# A minibinder against the UPF0301 protein F8C82_04375

The target was F8C82_04375, a UPF0301 family protein from Flavobacteriia, possibly represented here by a single domain.

Target sequence: MEIPTTGKLLIAEPFLGDPNFDRSVILITDHGEDGTVGYVLNRPLDLKVDSVIPDFPAFDAPLYNGGPVEQSNLYFLHKRPDLFEDCIKIDENLCWGGDFERLKEVVELGLLLPSDIRFFLGYSGWGKGQLQAELSEKSWRILPLDTIRLFDESPENFWKAAINQLGGDYQLWANAPSDPLLN

The site combined hydrophobic target residues, including Leu47, Val52, Ile53, Leu74, Phe100 and Leu121, with polar loops around Asn73 and Asp99. A 69-residue binder met it with an amino-terminal loop and several strands.

Starting binder: LPAYNNFVLFEADGKLYLINTGEPNKFLIWVQTEDGVYELTVEGVSEEDFADDEEIGEYAVEKYKEALQ

This is the structural model for those sequences.
């Protein structure tokens, strides 16, 4: 198994027991001695960015629940570093953030498509040593980013796809109903 | 690295409330329910009228309930 680093995925074990993270897939965007920051990739909201920000150009992109920390804040991940001078490179084809006025500009000009970007309210955070402790408790599995197709695939399938790659007993859990209230 | 920071996100009674507090003298409120998203605008209010985000969230819940009557 790989160690946690920027650009890796955290895959929630089937019975994690925390409703914030049940069946979640989290991208690590920052990992260092002070802790870890990530975004839950597979919890879309029924809200659109262009609806909730009055001066945002027309843009058919949903908001996602990125995690419980700083949920009043909007963050974004995208694959267009050519459009932003101030974004942070997470992986070869994945960048974190950029100037918000520039974002509105490139959307207005039709240079950025909804399939190039994902918006989050809040993020997931771990303090010093916390993620390592949770990994020691087997709360998460670590997989490479290319386990999923972040911008090309429906997020509702991310967890199942990741769990199925692990094989063995995990495939039993991947085929269970995704809504525990229907069980 | 927030791109935009004028939101309050609040959960109550099994519903999710998103409040945009960035407009002068009004709140824009979205209530995500099992039946869809309800929108409302509340005029004459500012973020400064409230002690914290929890008060803003509770205010939004009150306004949603009033709108249903």
């Amino acid at each position: 198994m790989e160690i946690p680093t920027t650009g890796k995925l955290l895959i929630a074990e089937p019975f994690l027991g925390d409703p914030n993270f049940d069946r979640s897939v989290i991208l690590i965007t920052d990992h260092g001695e002070d802790g870890t920051v990530g975004y839950v990739l597979n919890r879309p909201l029924d809200l659109k960015v262009d609806s909730v920000i009055p001066d945002f150009p027309a843009f058919d992109a949903p908001l996602y629940n990125g995690g419980p920390v700083e949920q009043s804040n909007l963050y974004f991940l995208h694959k267009r570093p050519d459009l932003f001078e101030d974004c942070i490179k997470i992986d070869e084809n994945l960048c974190w953030g950029g100037d918000f006025e520039r974002l509105k500009e490139v959307v207005e000009l039709g240079l950025l498509l909804p399939s190039d970007i994902r918006f989050f309210l809040g993020y997931s955070g771990w303090g010093k040593g916390q993620l390592q402790a949770e990994l020691s408790e087997k709360s998460w599995r670590i997989l490479p980013l290319d386990t999923i197709r972040l911008f090309d695939e429906s997020p509702e399938n991310f967890w199942k796809a990741a769990i199925n790659q692990l094989g063995g007993d995990y495939q039993l859990w991947a085929n269970a109903p995704s809504d525990p209230l229907l069980n | 690295l927030p791109a935009y920071n004028n939101f309050v996100l609040f959960e109550a009674d099994g519903k999710l409330y998103l409040i945009n507090t960035g407009e002068p003298n009004k709140f824009l409120i979205w209530v995500q329910t099992e039946d869809g998203v309800y929108e409302l605008t509340v005029e004459g209010v500012s973020e400064e009228d409230f002690a914290d985000d929890e008060e803003i969230g509770e205010y939004a819940v009150e306004k949603y309930k009033e709108a249903l009557q």

All structures were computer models, and all binding effects were predicted from them rather than measured. Each step tested one binder mutation against the parent, the best design up to that point.

## The loops and the strand face

The first step put leucine in place of Tyr4, which packed against target Ile53, Leu74 and Phe100 and made a backbone hydrogen bond with Leu74. Predicted affinity was essentially unchanged. Leucine kept all these contacts, so a smaller hydrophobic group apparently sufficed in this parent.

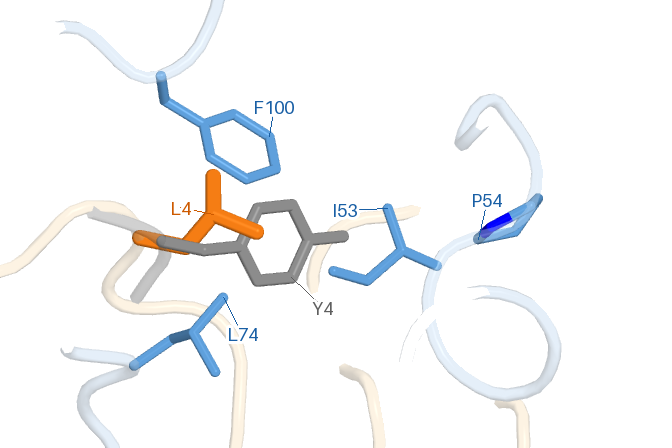
Leucine in place of Tyr4 near target Ile53, Leu74 and Phe100, with the old side chain gray, the new orange and target residues blue. Dashes in these pictures mark polar contacts in a single prediction; some don't hold up in repeat predictions, and the text doesn't count them.

Next came leucine in place of Glu23, a loop residue resting against target Pro54. The predicted effect was negative. Leucine still touched Pro54, and the contacts did not explain the decline.

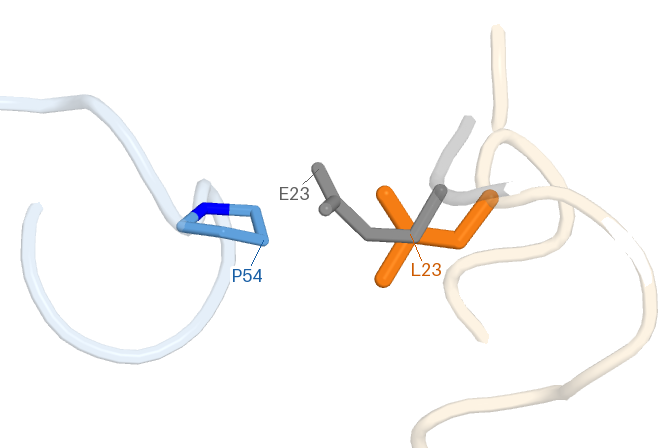
Leucine in place of Glu23, beside target Pro54.

On the second strand, lysine was tried in place of Leu18, which contacted target Leu47 and Val52. Predicted affinity decreased sharply. No reliable bound arrangement emerged, plausibly because burying a charge among hydrophobic side chains is costly.

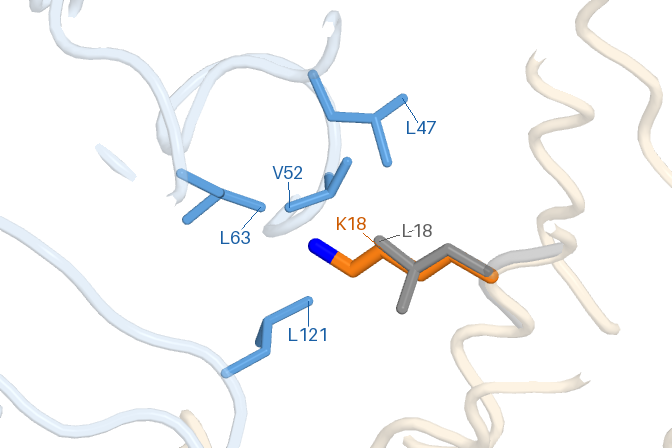
Lysine in place of Leu18, overlaid on the parent's pose near target Leu47, Val52, Leu63 and Leu121.

Glutamate in place of Tyr4 revisited the contact with target Ile53, Leu74 and Phe100. Predicted affinity decreased. Glutamate held on to Leu74 but lost the other two, suggesting that this patch preferred a nonpolar partner.

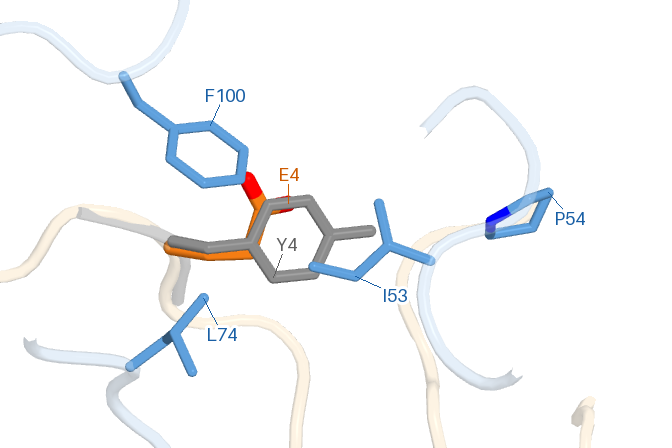
Glutamate in place of Tyr4, near target Ile53, Leu74 and Phe100.

The following step placed tyrosine in place of Trp30, a third-strand residue lying against target Leu47, Ser51 and Val52. The predicted effect was neutral. Tyrosine lost Leu47 but hydrogen-bonded to the Ser51 backbone, perhaps an even trade. The starting design remained the parent.

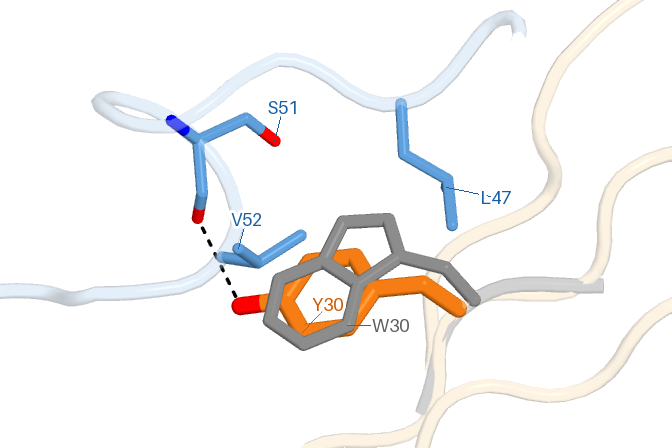
Tyrosine in place of Trp30, near target Leu47, Ser51 and Val52.

## Around target Asn73, Leu47 and Pro54

Isoleucine was tested in place of Pro2, which sat against target Asn73 and Tyr75. The predicted effect was positive, and this design became the parent. The partners stayed the same, so the cause was unclear, though removing proline's ring may have freed the loop to settle better.

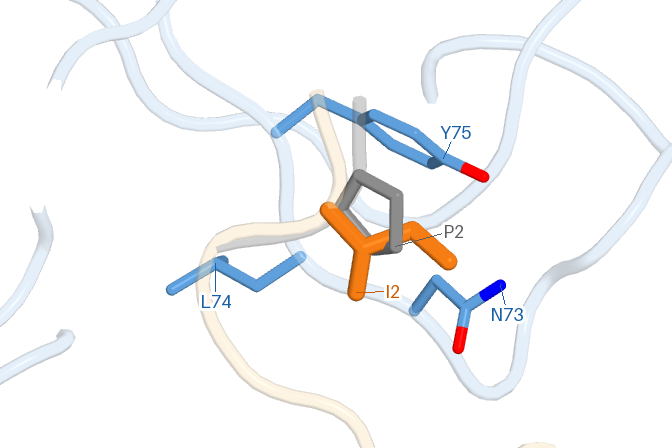
Isoleucine in place of Pro2, near target Asn73, Leu74 and Tyr75.

Isoleucine in place of Leu18 altered the side chain facing target Leu47 and Val52. Predicted affinity decreased steeply. The Val52 contact vanished, and binder Leu16 lost target Leu45. Isoleucine branches closer to the backbone than leucine, so shape probably mattered here as well as hydrophobicity.

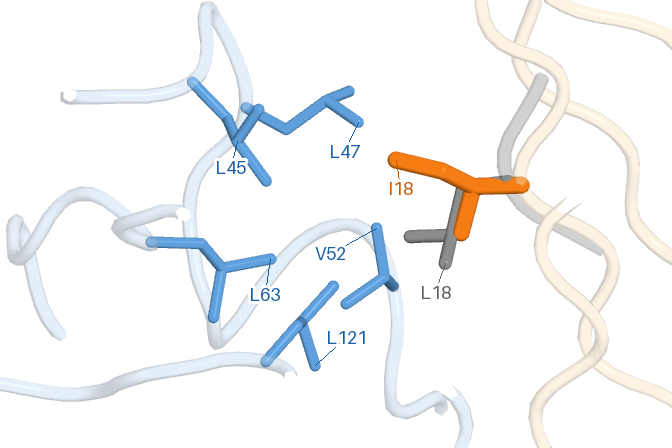
Isoleucine in place of Leu18, near target Leu45, Leu47, Val52 and Leu121.

Another step tried methionine in place of Glu23, the neighbor of target Pro54. Its predicted effect was negative. Like leucine, methionine kept that contact, hinting that glutamate's charge or polarity was useful in a way the contacts did not reveal.

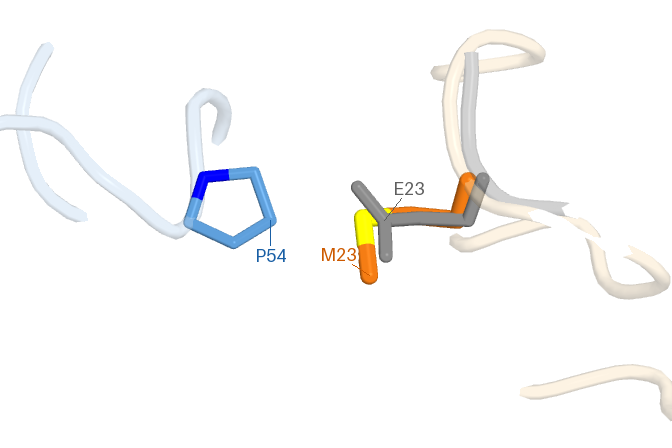
Methionine in place of Glu23, beside target Pro54.

Glutamine then went in place of Ile2, which touched target Asn73 and Tyr75. Predicted affinity held about level, and isoleucine stayed. Glutamine kept both partners and hydrogen-bonded to Asn73, while binder Ala3 stopped packing against target Leu74. The position evidently did not require a hydrophobic side chain.

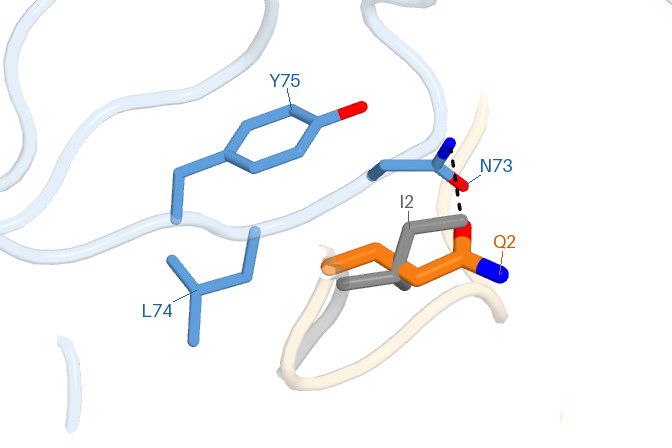
Glutamine in place of Ile2, near target Asn73, Leu74 and Tyr75.

## Around target Phe100 and Val52

Phenylalanine was introduced in place of Ala3, which contacted target Leu74, Phe76 and Phe100 and shared a backbone hydrogen bond with Leu74. Predicted affinity increased, and the mutation was carried forward. The ring lay against target Tyr75 and Trp96 instead, while binder Ile2 left Asn73 and Tyr75 for a backbone hydrogen bond with Phe100. The gain may have come from this loop rearrangement as much as from aromatic packing.

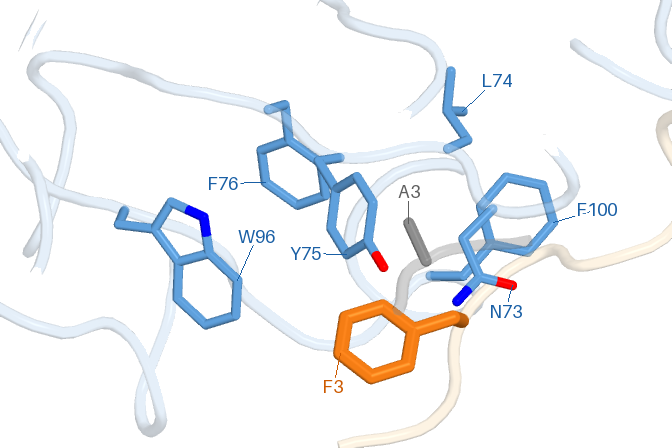
Phenylalanine in place of Ala3, near target Leu74, Tyr75, Phe76, Trp96 and Phe100.

Tyrosine in place of Asn20 changed a second-strand residue that hydrogen-bonded to the backbone of target Val52. The predicted effect was strongly negative. The complex could not be modelled with confidence; the bulky ring probably could not fit where the small amide had bonded.

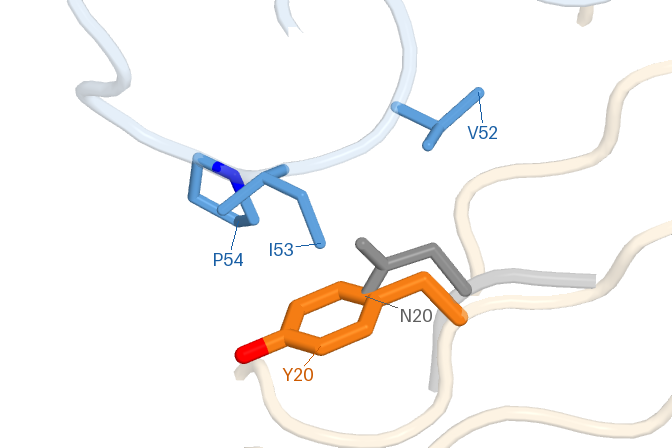
Tyrosine in place of Asn20, near target Val52, Ile53 and Pro54.

## The amino-terminal loop

Serine was put in place of Ile2, whose backbone now bonded with target Phe100. Predicted affinity increased, making this the new parent. Serine kept that bond and added hydrogen bonds to target Asp99 and the Glu101 backbone, although binder Phe3 lost Tyr75. A small hydroxyl-bearing residue seemed well suited to this acidic surface.

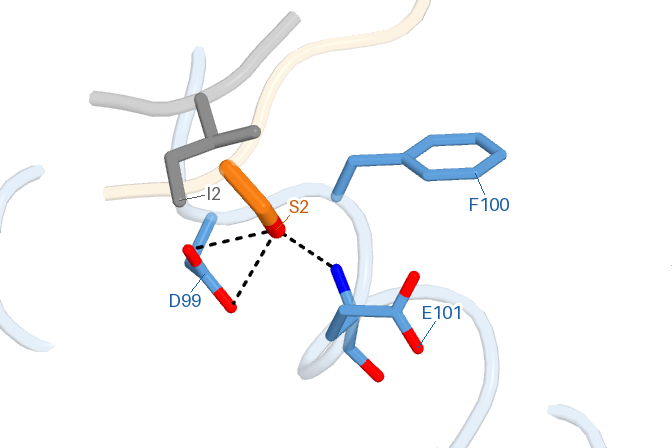
Serine in place of Ile2, near target Asp99, Phe100 and Glu101.

Methionine followed in place of Asn5, which had come to rest against target Asn73. The predicted effect was markedly negative. Methionine exchanged that contact for a backbone hydrogen bond with target Ser72, and binder Ser2 lost its bond to Glu101 and its backbone bond to Asp99. The disturbance apparently spread along the loop.

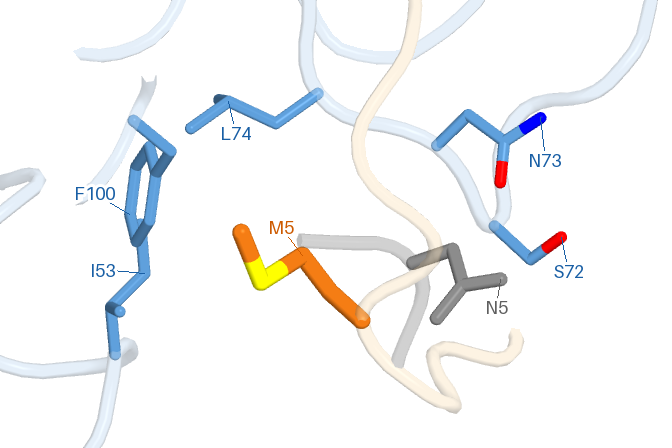
Methionine in place of Asn5, near target Ser72, Asn73 and Leu74.

Leucine in place of Tyr4, still against target Ile53, Leu74 and Phe100, was retested in this parent. Predicted affinity decreased greatly. Leucine kept the backbone bond with Leu74 but no longer packed against it, and binder Ser2 lost its bonds to target Asp99. The rearranged loop may have depended on tyrosine's bulk: a mutation tolerated in one parent need not be tolerated in another.

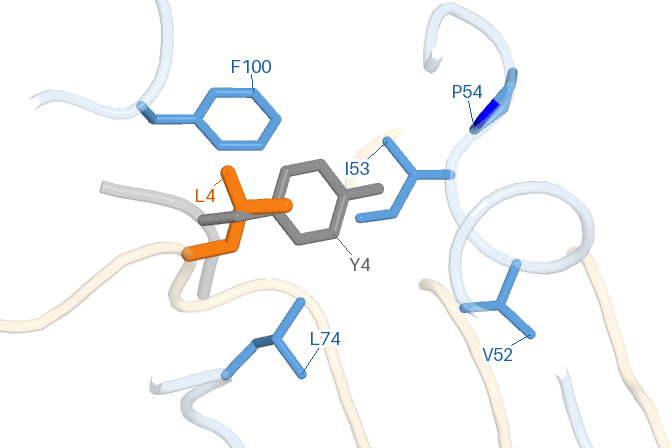
Leucine in place of Tyr4, near target Val52, Ile53, Leu74 and Phe100.

Threonine was tried in place of Leu1, which lay against target Asp86 and Asp99. A large decrease in predicted affinity followed. Threonine's backbone bonded with target Asp99 and Phe100, while binder Ser2 lost its bonds to both, suggesting that the loop had slipped by one residue.

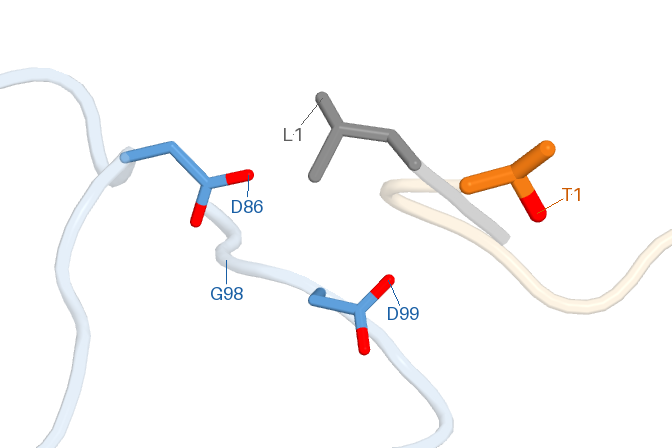
Threonine in place of Leu1, near target Asp86, Gly98 and Asp99.

## The whole interface

The best design carried serine in place of Pro2 and phenylalanine in place of Ala3. Its modelled interface was confident, and its predicted affinity was far above that of the starting binder.

Final binder: LSFYNNFVLFEADGKLYLINTGEPNKFLIWVQTEDGVYELTVEGVSEEDFADDEEIGEYAVEKYKEALQ

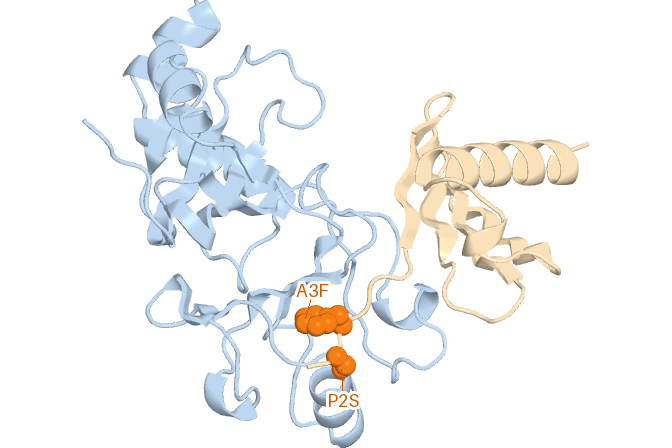
The final complex, with the target pale blue, the binder pale orange and side chains differing from the start as orange spheres.

The predictions favored a precisely seated amino-terminal loop: leucine at binder position 1, serine at 2 bonding to target Asp99 through Glu101, tyrosine at 4 over target Ile53, Leu74 and Phe100, and asparagine at 5. Phenylalanine was favored at 3, perhaps for shaping the loop, since it made no clear target contact in the final model.

Elsewhere, they favored leucine at binder position 18 against target Leu47, Val52 and Leu121, a small hydrogen-bonding asparagine at 20, and glutamate at 23, with tryptophan or tyrosine acceptable at 30. Binder Phe7 and Leu9 also covered target Leu121 but went untested. The predictions argued against charge at 4 or 18, isoleucine's branching at 18, bulk at 20, hydrophobic replacements at 23, and loop mutations that pulled binder Ser2 away from its partners.